# Interface mutations in a minibinder against cobyric acid synthase

## The starting design and its binding site

The starting design was a 66-residue minibinder with one short strand and three helices, set against the cobBQ-type GATase domain of cobyric acid synthase from Chlorobaculum tepidum. All structures and binding effects were computed with a model, and none was measured.

Target sequence: KIGVAAIYFPHISNFTDLAPLERDPSVELHYLHRPKSLDGYKALILPGSKNVRGDLAWLETMGWRDEIEKFRKRGGIIVGLCGGYQMLGASIADPYGVEGAPGASAGLAMLPVETVLEREKALCNSVGKIAGTPFFVSGYEIHMGRTALEPGASPLLEVTERNGVATDDFDGAKSADGQVTGTYFHGFFDRPEV

Starting binder sequence: SISDDDLEPIIISGDHLAVALILEGLAMQGYIDKEELKELLKKHFPKPDPDDLDAFADQLFKEKNQ

Co-folded model of the target and the binder:
């Protein structure tokens, strides 16, 4: 079995994002409520969060940063989903106080992106190609913010359609070595209530 | 780089995006070999043509070894 860890944030969201992995007999998925050595795992998932800056501060205070950095240096695979994607970037700014007092937080700086939180959600039914592969992903994008790639950075997905309208845009990011990826894409199974 | 332009599109649900990313990463890091990747791809993506999944795995390992 492939060992996969997911960090159980205090404000973890979209519990069903990982349901396909939970059902997979070839995967051993563990939700980790506190830092521990990741030597037994091949992949680490940072899932969504209802309070991204708060959970990032918790991650720092608990000592998760050191374990994640060791894991990355050993060639571990890191995937950030939504809020987890935002945490992997260089910074998260909340000028409008969406999650609390206005301010900014330094991220884990494993992806070359910066996020600004916004009051309104962006919700799109989307189709995107995983860059450099033949895989086309059909799902939806949900985020409460905008995430910008640094110049020269690699997007994860080449978005070809949003809400039935052809587009030429991007979502997500991939580190230069390909070990770290992040995205706002979800499956239709996890669509929020309207 | 240019080699994936010759591969047939493989359509997947966003529900399985994380799995696709993990499998690609495991292969690139050497945690699984090409035959293991082919087996896992067919297990996780039963709807796409298995020949298209095999072609992706072949191309990924060809580029990895360059």
């Amino acid at each position: 079995k492939i060992g996969v860890a997911a960090i159980y944030f205090p404000h973890i969201s979209n519990f069903t994002d990982l349901a396909p992995l939970e059902r997979d007999p070839s995967v051993e998925l563990h939700y980790l409520h506190r830092p521990k050595s990741l030597d037994g795992y091949k992949a680490l998932i940072l899932p969504g969060s209802k309070n991204v800056r708060g959970d990032l501060a918790w991650l720092e205070t608990m000592g998760w940063r050191d374990e994640i950095e060791k894991f990355r240096k050993r060639g571990g695979i890191i995937v950030g989903l939504c809020g987890g994607y935002q945490m992997l970037g260089a910074s998260i700014a909340d000028p409008y106080g969406v999650e609390g007092a206005p301010g900014a937080s330094a991220g884990l700086a494993m992806l070359p992106v910066e996020t600004v939180l916004e009051r309104e959600k962006a919700l799109c039914n989307s189709v995107g190609k995983i860059a450099g592969t033949p895989f086309f992903v059909s799902g939806y994008e949900i985020h409460m913010g905008r995430t910008a790639l640094e110049p020269g950075a690699s997007p994860l997905l080449e978005v070809t359609e949003r809400n039935g309208v052809a587009t030429d845009d991007f979502d997500g990011a991939k580190s230069a070595d390909g070990q770290v990826t992040g995205t706002y894409f979800h499956g239709f199974f996890d669509r929020p209530e309207v | 780089s240019i080699s994936d332009d010759d591969l047939e599109p493989i359509i997947i649900s966003g529900d399985h995006l994380a799995v696709a990313l993990i499998l690609e990463g495991l292969a690139m890091q050497g945690y699984i070999d090409k035959e293991e990747l082919k087996e896992l791809l067919k297990k996780h993506f039963p709807k796409p043509d298995p020949d298209d999944l095999d072609a992706f795995a072949d191309q990924l390992f060809k580029e990895k070894n360059q």

The binder's strand paired with the edge of a target sheet, with Ile10, Ile12 and the nearby Gly14 forming backbone hydrogen bonds to target Pro134, Phe136 and Ser138. Its first helix laid Leu17, Val19, Leu21, Ile22 and Leu26 across a mostly hydrophobic surface. The second helix reached the target loop around Asp24, while binder Phe45, Leu53 and Phe56 gathered around target Phe135.

Each candidate was made from, and compared with, the working design, meaning the best variant up to that point.

## The helices and flanking loops

Binder Leu26, which lay against target Ile2 and Lys42, was mutated to Gln. The candidate was predicted to bind far more weakly. Gln26 reached the same two residues, but its polar amide was probably a poor substitute for leucine beside an isoleucine and the aliphatic stem of a lysine.

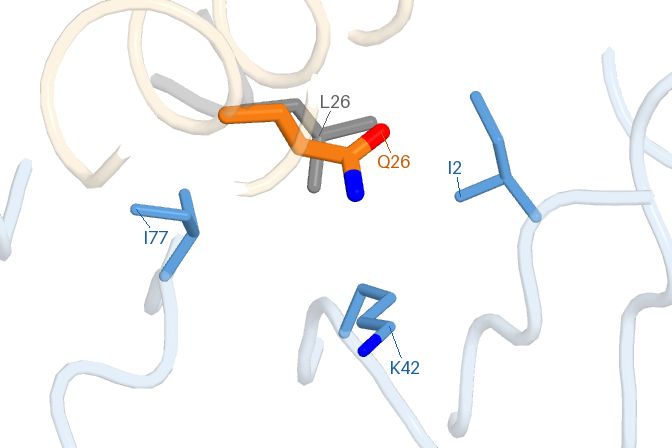
Binder Leu26 to Gln, with the old side chain in gray, the new one in orange, and target Ile2, Lys42 and Ile77 in blue. These views use one predicted model apiece and draw its polar contacts as dashes; the text follows the consensus of the predictions, so the two can differ.

His44 to Asn was paired with Phe45 to Glu. Binder His44 had hydrogen-bonded to target Asp24, and Phe45 had rested on target Phe135. Together the mutations were predicted to diminish binding greatly, and the binder could no longer be placed reliably. Putting a carboxylate into an aromatic cluster was a plausible cause, although the loss of the histidine may also have mattered.

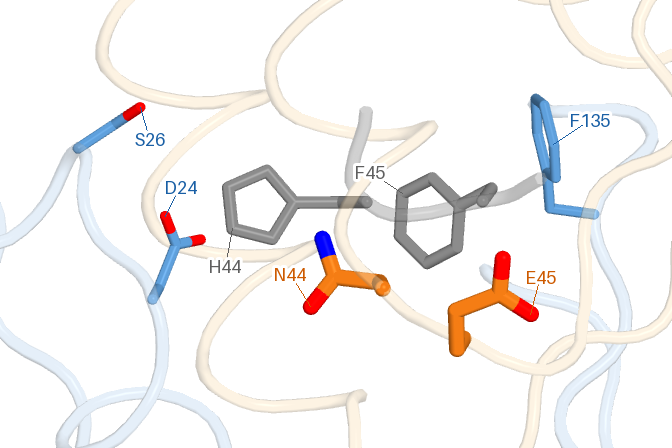
Binder His44 to Asn and Phe45 to Glu, with target Asp24, Ser26 and Phe135.

Glu8 to Phe altered a binder loop residue that only grazed target Pro134. This variant was predicted to bind slightly more weakly. The ring made no more contact than the glutamate had, so it apparently added hydrophobic surface with nothing to bury it against.

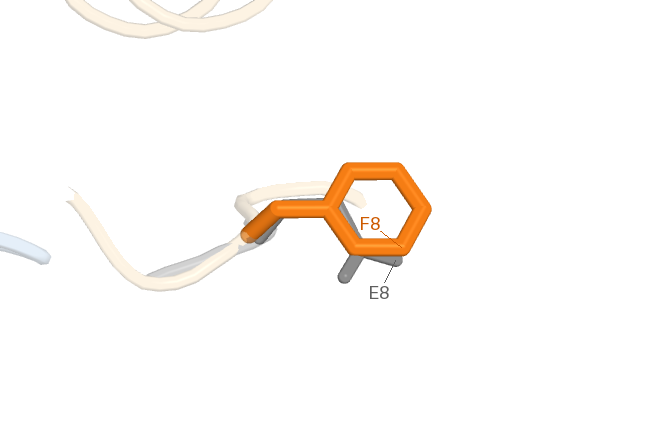
Binder Glu8 to Phe, with no target residue near enough to be shown.

At the end of the first helix, binder Gln29, which touched target Gly75 and Ile77, was changed to Glu. The mutation was predicted to diminish binding. Glu29 kept the Ile77 contact and exchanged Gly75 for target Gln179. Since the two side chains are similar in shape, the new charge was the likely cost, perhaps because target Asp177 lay nearby.

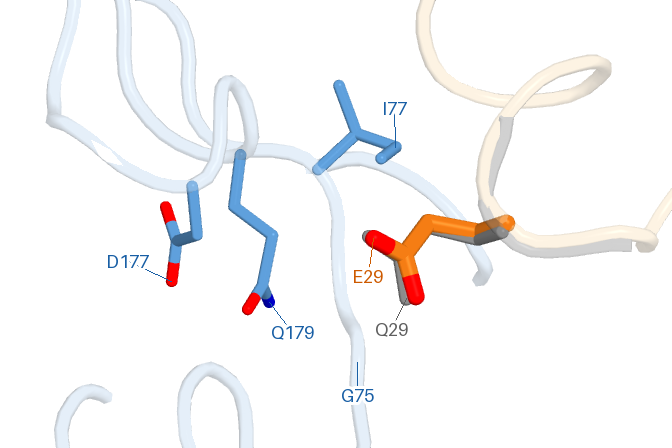
Binder Gln29 to Glu, with target Gly75, Ile77, Asp177 and Gln179.

## The paired strand and its surroundings

Another candidate combined Ser13 to Asn with Phe45 to Lys. Binder Ser13 had made only glancing contact with target Val137 and Ser138, whereas Phe45 belonged to the cluster around target Phe135. The pair was predicted to bind much more weakly, with no dependable bound arrangement. Both charged replacements of Phe45 had thus fared badly, which suggested a need for a nonpolar residue there, though neither was tested alone.

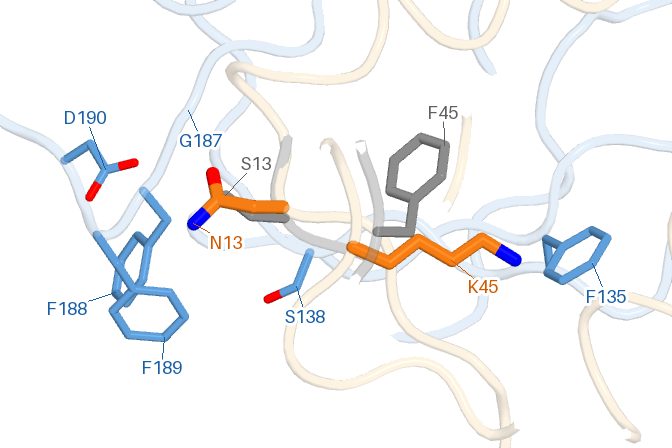
Binder Ser13 to Asn and Phe45 to Lys, with target Phe135, Ser138 and Gly187 through Asp190.

Ile12 to Val shortened a binder strand residue that sat against target Phe135 and Val137 and made backbone hydrogen bonds to Phe136 and Ser138. Removing this one carbon was predicted to diminish binding sharply. Val12 kept all those partners, but binder Ile11 lost contact with target Phe136, and binder Leu53 with target Phe135. The smaller side chain may have loosened the surrounding packing, although the contacts did not fully explain so large an effect.

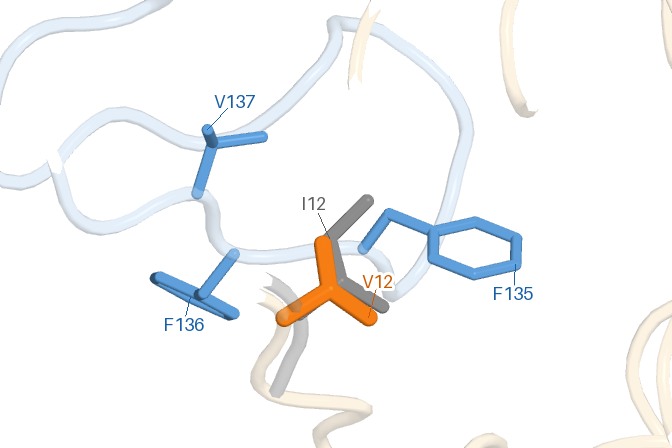
Binder Ile12 to Val, with target Phe135, Phe136 and Val137.

Ile12 to Tyr placed a larger residue in the same space beside target Phe135 and Val137. The candidate was predicted to bind more weakly. Tyr12 retained its backbone bonds and the Phe135 contact but lost Val137, and binder Leu7 and Ile10 came away from target Pro134. The ring probably fitted poorly and shifted the strand.

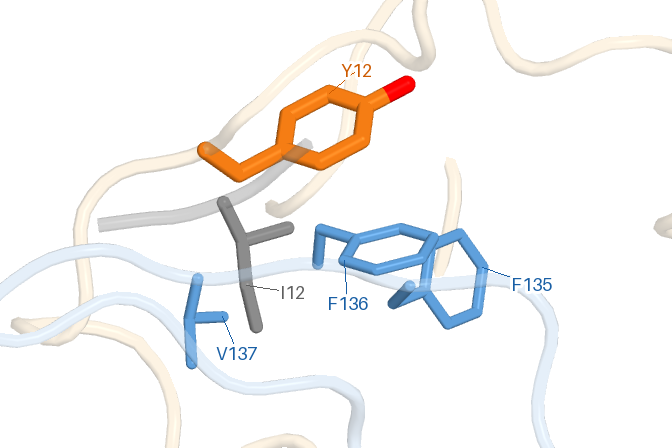
Binder Ile12 to Tyr, with target Phe135, Phe136 and Val137.

Ile10 to Leu was then made together with Asp15 to Asn. Binder Ile10 had contacted target Pro134 and Phe135 from within the paired strand, and Asp15 had touched target Gly187 and Phe189, close to the like charge of Asp190. The combination was predicted to bind far more weakly. Both new residues kept the earlier packing partners, and Asn15 added a hydrogen bond to the backbone of target Phe188, so the local contacts offered no explanation. Leucine lacks the beta branching that favors strands, but neither mutation could be singled out.

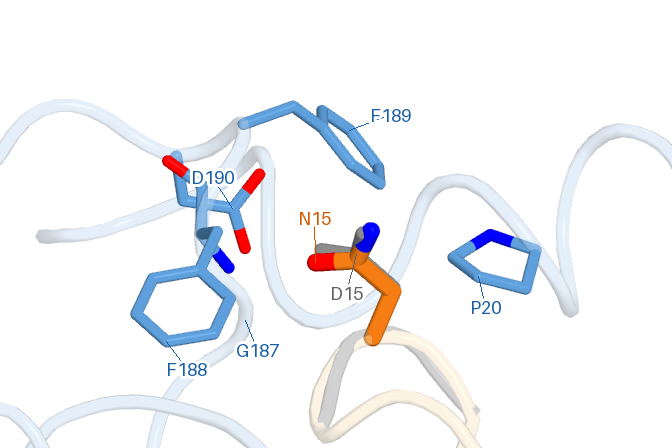
Binder Asp15 to Asn, with target Pro20 and Gly187 through Asp190.

Binder Glu8, at the fringe of the interface near target Pro134, was next mutated to Tyr. This was predicted to diminish binding. Like phenylalanine before it, tyrosine scarcely reached Pro134, suggesting that the target offered no pocket for an aromatic ring at this position.

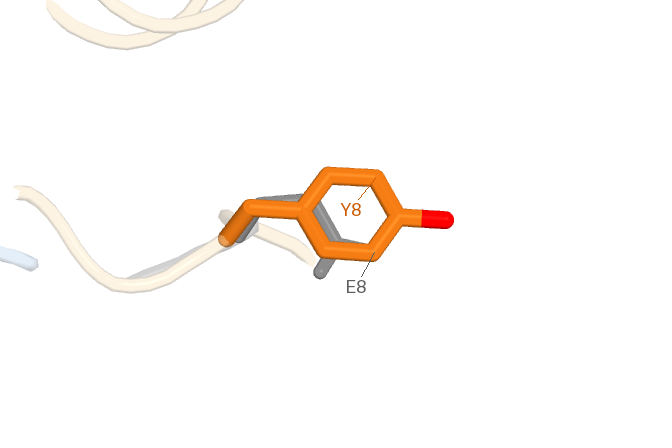
Binder Glu8 to Tyr, with no target residue close enough to appear.

## The helical face and its rim

Ile22 to Tyr was combined with Leu41 to Ile. Binder Ile22 had nestled among target Leu21, Ala43 and Ile45, while Leu41 had only brushed target Phe135. The two changes were predicted to diminish binding severely, and no trustworthy complex emerged. Tyrosine may have been too bulky and polar for that aliphatic pocket, though a beta-branched residue at position 41 could also have disturbed the second helix.

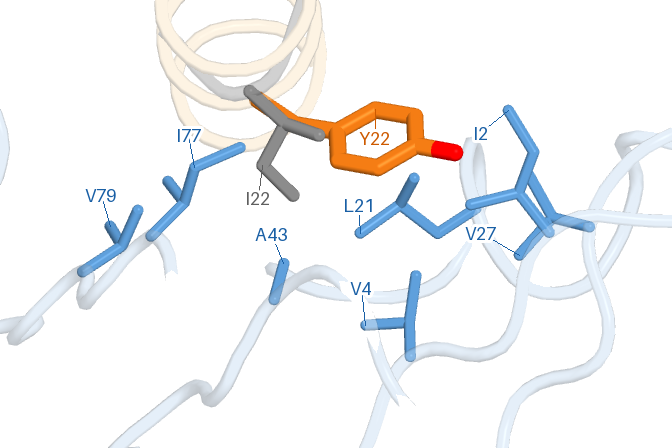
Binder Ile22 to Tyr, with target Ile2, Val4, Leu21, Val27, Ala43, Ile77 and Val79.

Gln29 to His revisited the binder position beside target Gly75 and Ile77. Predicted binding was essentially unchanged, and the mutation was not kept. His29 touched target Ile77 and Gln179 and hydrogen-bonded to the backbone of Asp177. Its packing partners matched those of Glu29, supporting the idea that charge had been the glutamate's drawback.

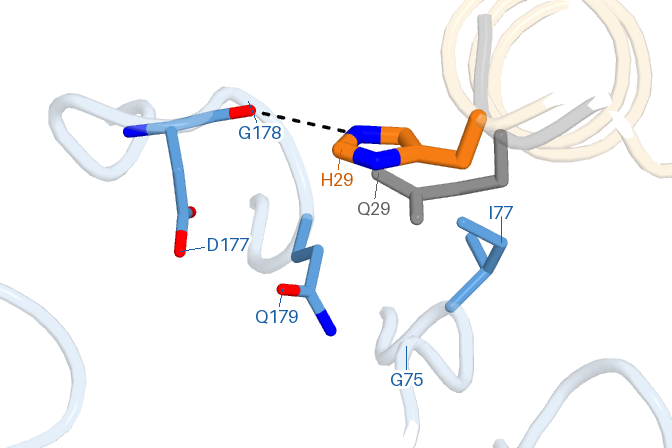
Binder Gln29 to His, with target Gly75, Ile77 and Asp177 through Gln179.

Ser13 to Thr was made alongside Lys43 to Arg. Binder Ser13 had lightly touched target Val137 and Ser138, and Lys43 had leaned on target Pro25. This candidate was predicted to bind more tightly and became the working design. Arg43 formed a salt bridge with target Asp24 and a hydrogen bond with Ser26, as suits a guanidinium group able to engage several acceptors. Thr13 gained no contacts but may have steadied the strand, so the benefit could not be assigned to arginine alone.

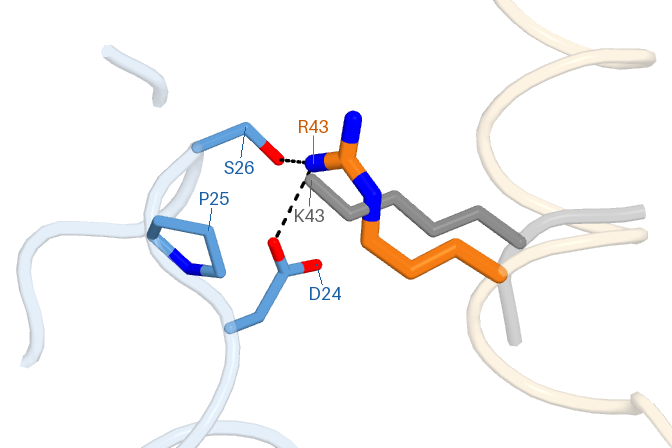
Binder Lys43 to Arg, with target Asp24, Pro25 and Ser26.

In the binder's first helix, Glu24 to Ile replaced a residue in marginal contact with target Thr133 and Lys174. The mutation was predicted to boost binding slightly and was carried forward. Ile24 merely skimmed Thr133, and no new contact accounted for the gain. A nonpolar side chain may have been easier to accommodate beside the hydrophobic interface.

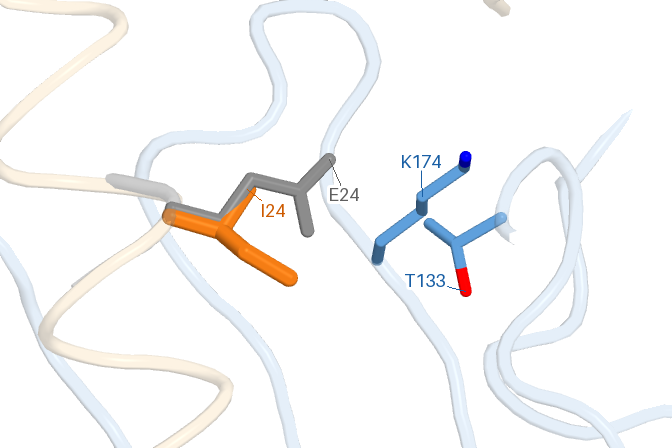
Binder Glu24 to Ile, with target Thr133 and Lys174.

Asp15 to Asn was next coupled with Arg43 to Lys. In the working design, binder Asp15 lay loosely near target Asp17, Pro20, His186 and Gly187, while Arg43 bonded to target Asp24 and Ser26. The resulting binder was predicted to bind more weakly and was set aside. Asn15 settled against target Pro20 and Gly187, but Lys43 held no lasting contact. Losing the arginine's bonds was a likely cause, although Asn15 had now appeared in two unfavorable pairs and may have contributed.

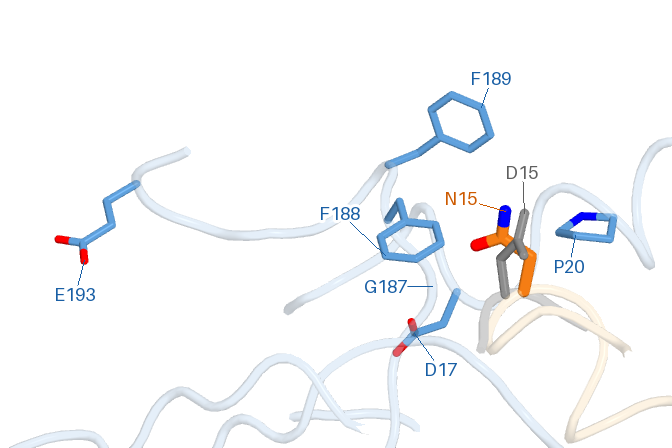
Binder Asp15 to Asn, with target Asp17, Pro20, Gly187 through Phe189, and Glu193.

## The strand and the N-terminal loop

Binder Ile10 was mutated to Trp. The isoleucine had lain against target Pro134 and Phe135, with backbone hydrogen bonds to Pro134 and Phe136. The substitution was predicted to diminish binding greatly. Trp10 kept its links to Phe135 and Phe136 but lost both interactions with Pro134, from which binder Leu7 also separated. The large indole probably pried open this end of the strand pairing.

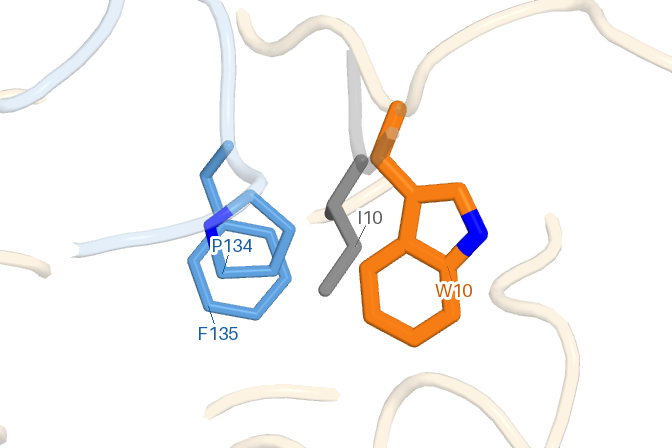
Binder Ile10 to Trp, with target Pro134 and Phe135.

Asp4 to Met changed the binder's N-terminal loop. Asp4 had formed a salt bridge with target Lys129 in the starting design but had no stable partner in the working design. The candidate was predicted to bind more tightly and was adopted. Met4 rested on target Gly132, and the neighboring binder Asp5 took up a salt bridge with Lys129. The flexible nonpolar side chain may have seated the loop so that both contacts could form.

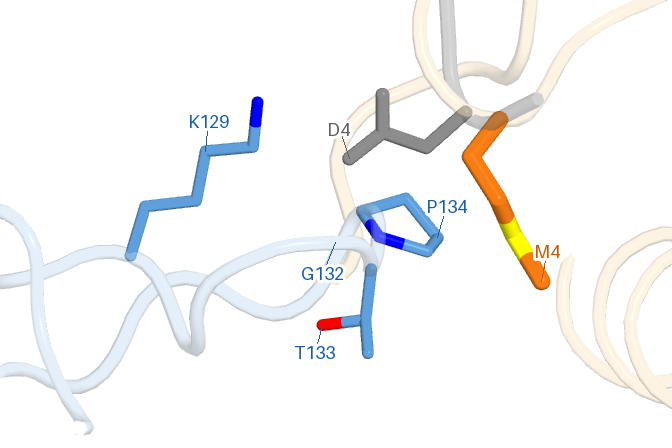
Binder Asp4 to Met, with target Lys129, Gly132, Thr133 and Pro134.

## The whole interface

The best design carried Asp4 to Met, Ser13 to Thr, Glu24 to Ile and Lys43 to Arg. It was predicted to bind far more tightly than the starting design, and its interface was modelled with confidence. All four mutations lay around the edges of an otherwise retained hydrophobic core. In this complex, binder Arg43 kept its hydrogen bond to target Ser26, though not the salt bridge to Asp24.

Final binder sequence: SISMDDLEPIIITGDHLAVALILIGLAMQGYIDKEELKELLKRHFPKPDPDDLDAFADQLFKEKNQ

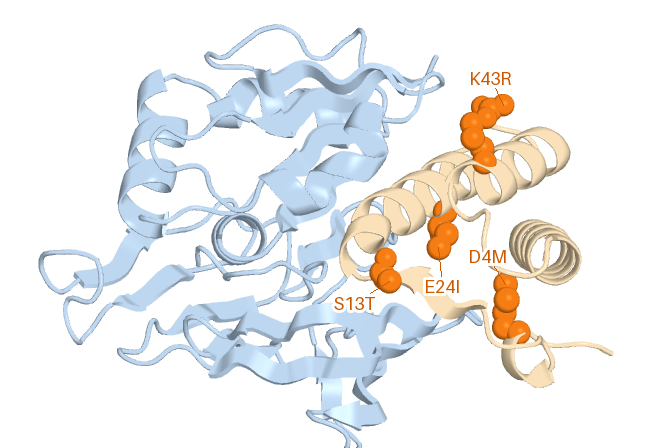
The final complex, with the target in pale blue, the binder in pale orange, and the side chains that differ from the start as orange spheres.

The predictions favored a binder that paired a strand with target Pro134 through Ser138 and carried isoleucine at binder positions 10 and 12. Fit appeared especially strict at position 12, where both a smaller and a larger residue were disfavored. Along the first helix, aliphatic side chains covered the target's hydrophobic face, with direct support for binder Leu26 and support from a paired mutation for Ile22. Paired mutations likewise argued for keeping binder Phe45 against target Phe135 and, less clearly, binder His44 beside target Asp24.

At the rim, the predictions favored methionine at binder position 4, threonine at 13 together with arginine at 43, glutamine or histidine at 29 and, slightly, isoleucine at 24. They argued against bulky rings in the paired strand, aromatic residues at the outlying position 8, a negative charge at 29, and polar or charged replacements within the hydrophobic core.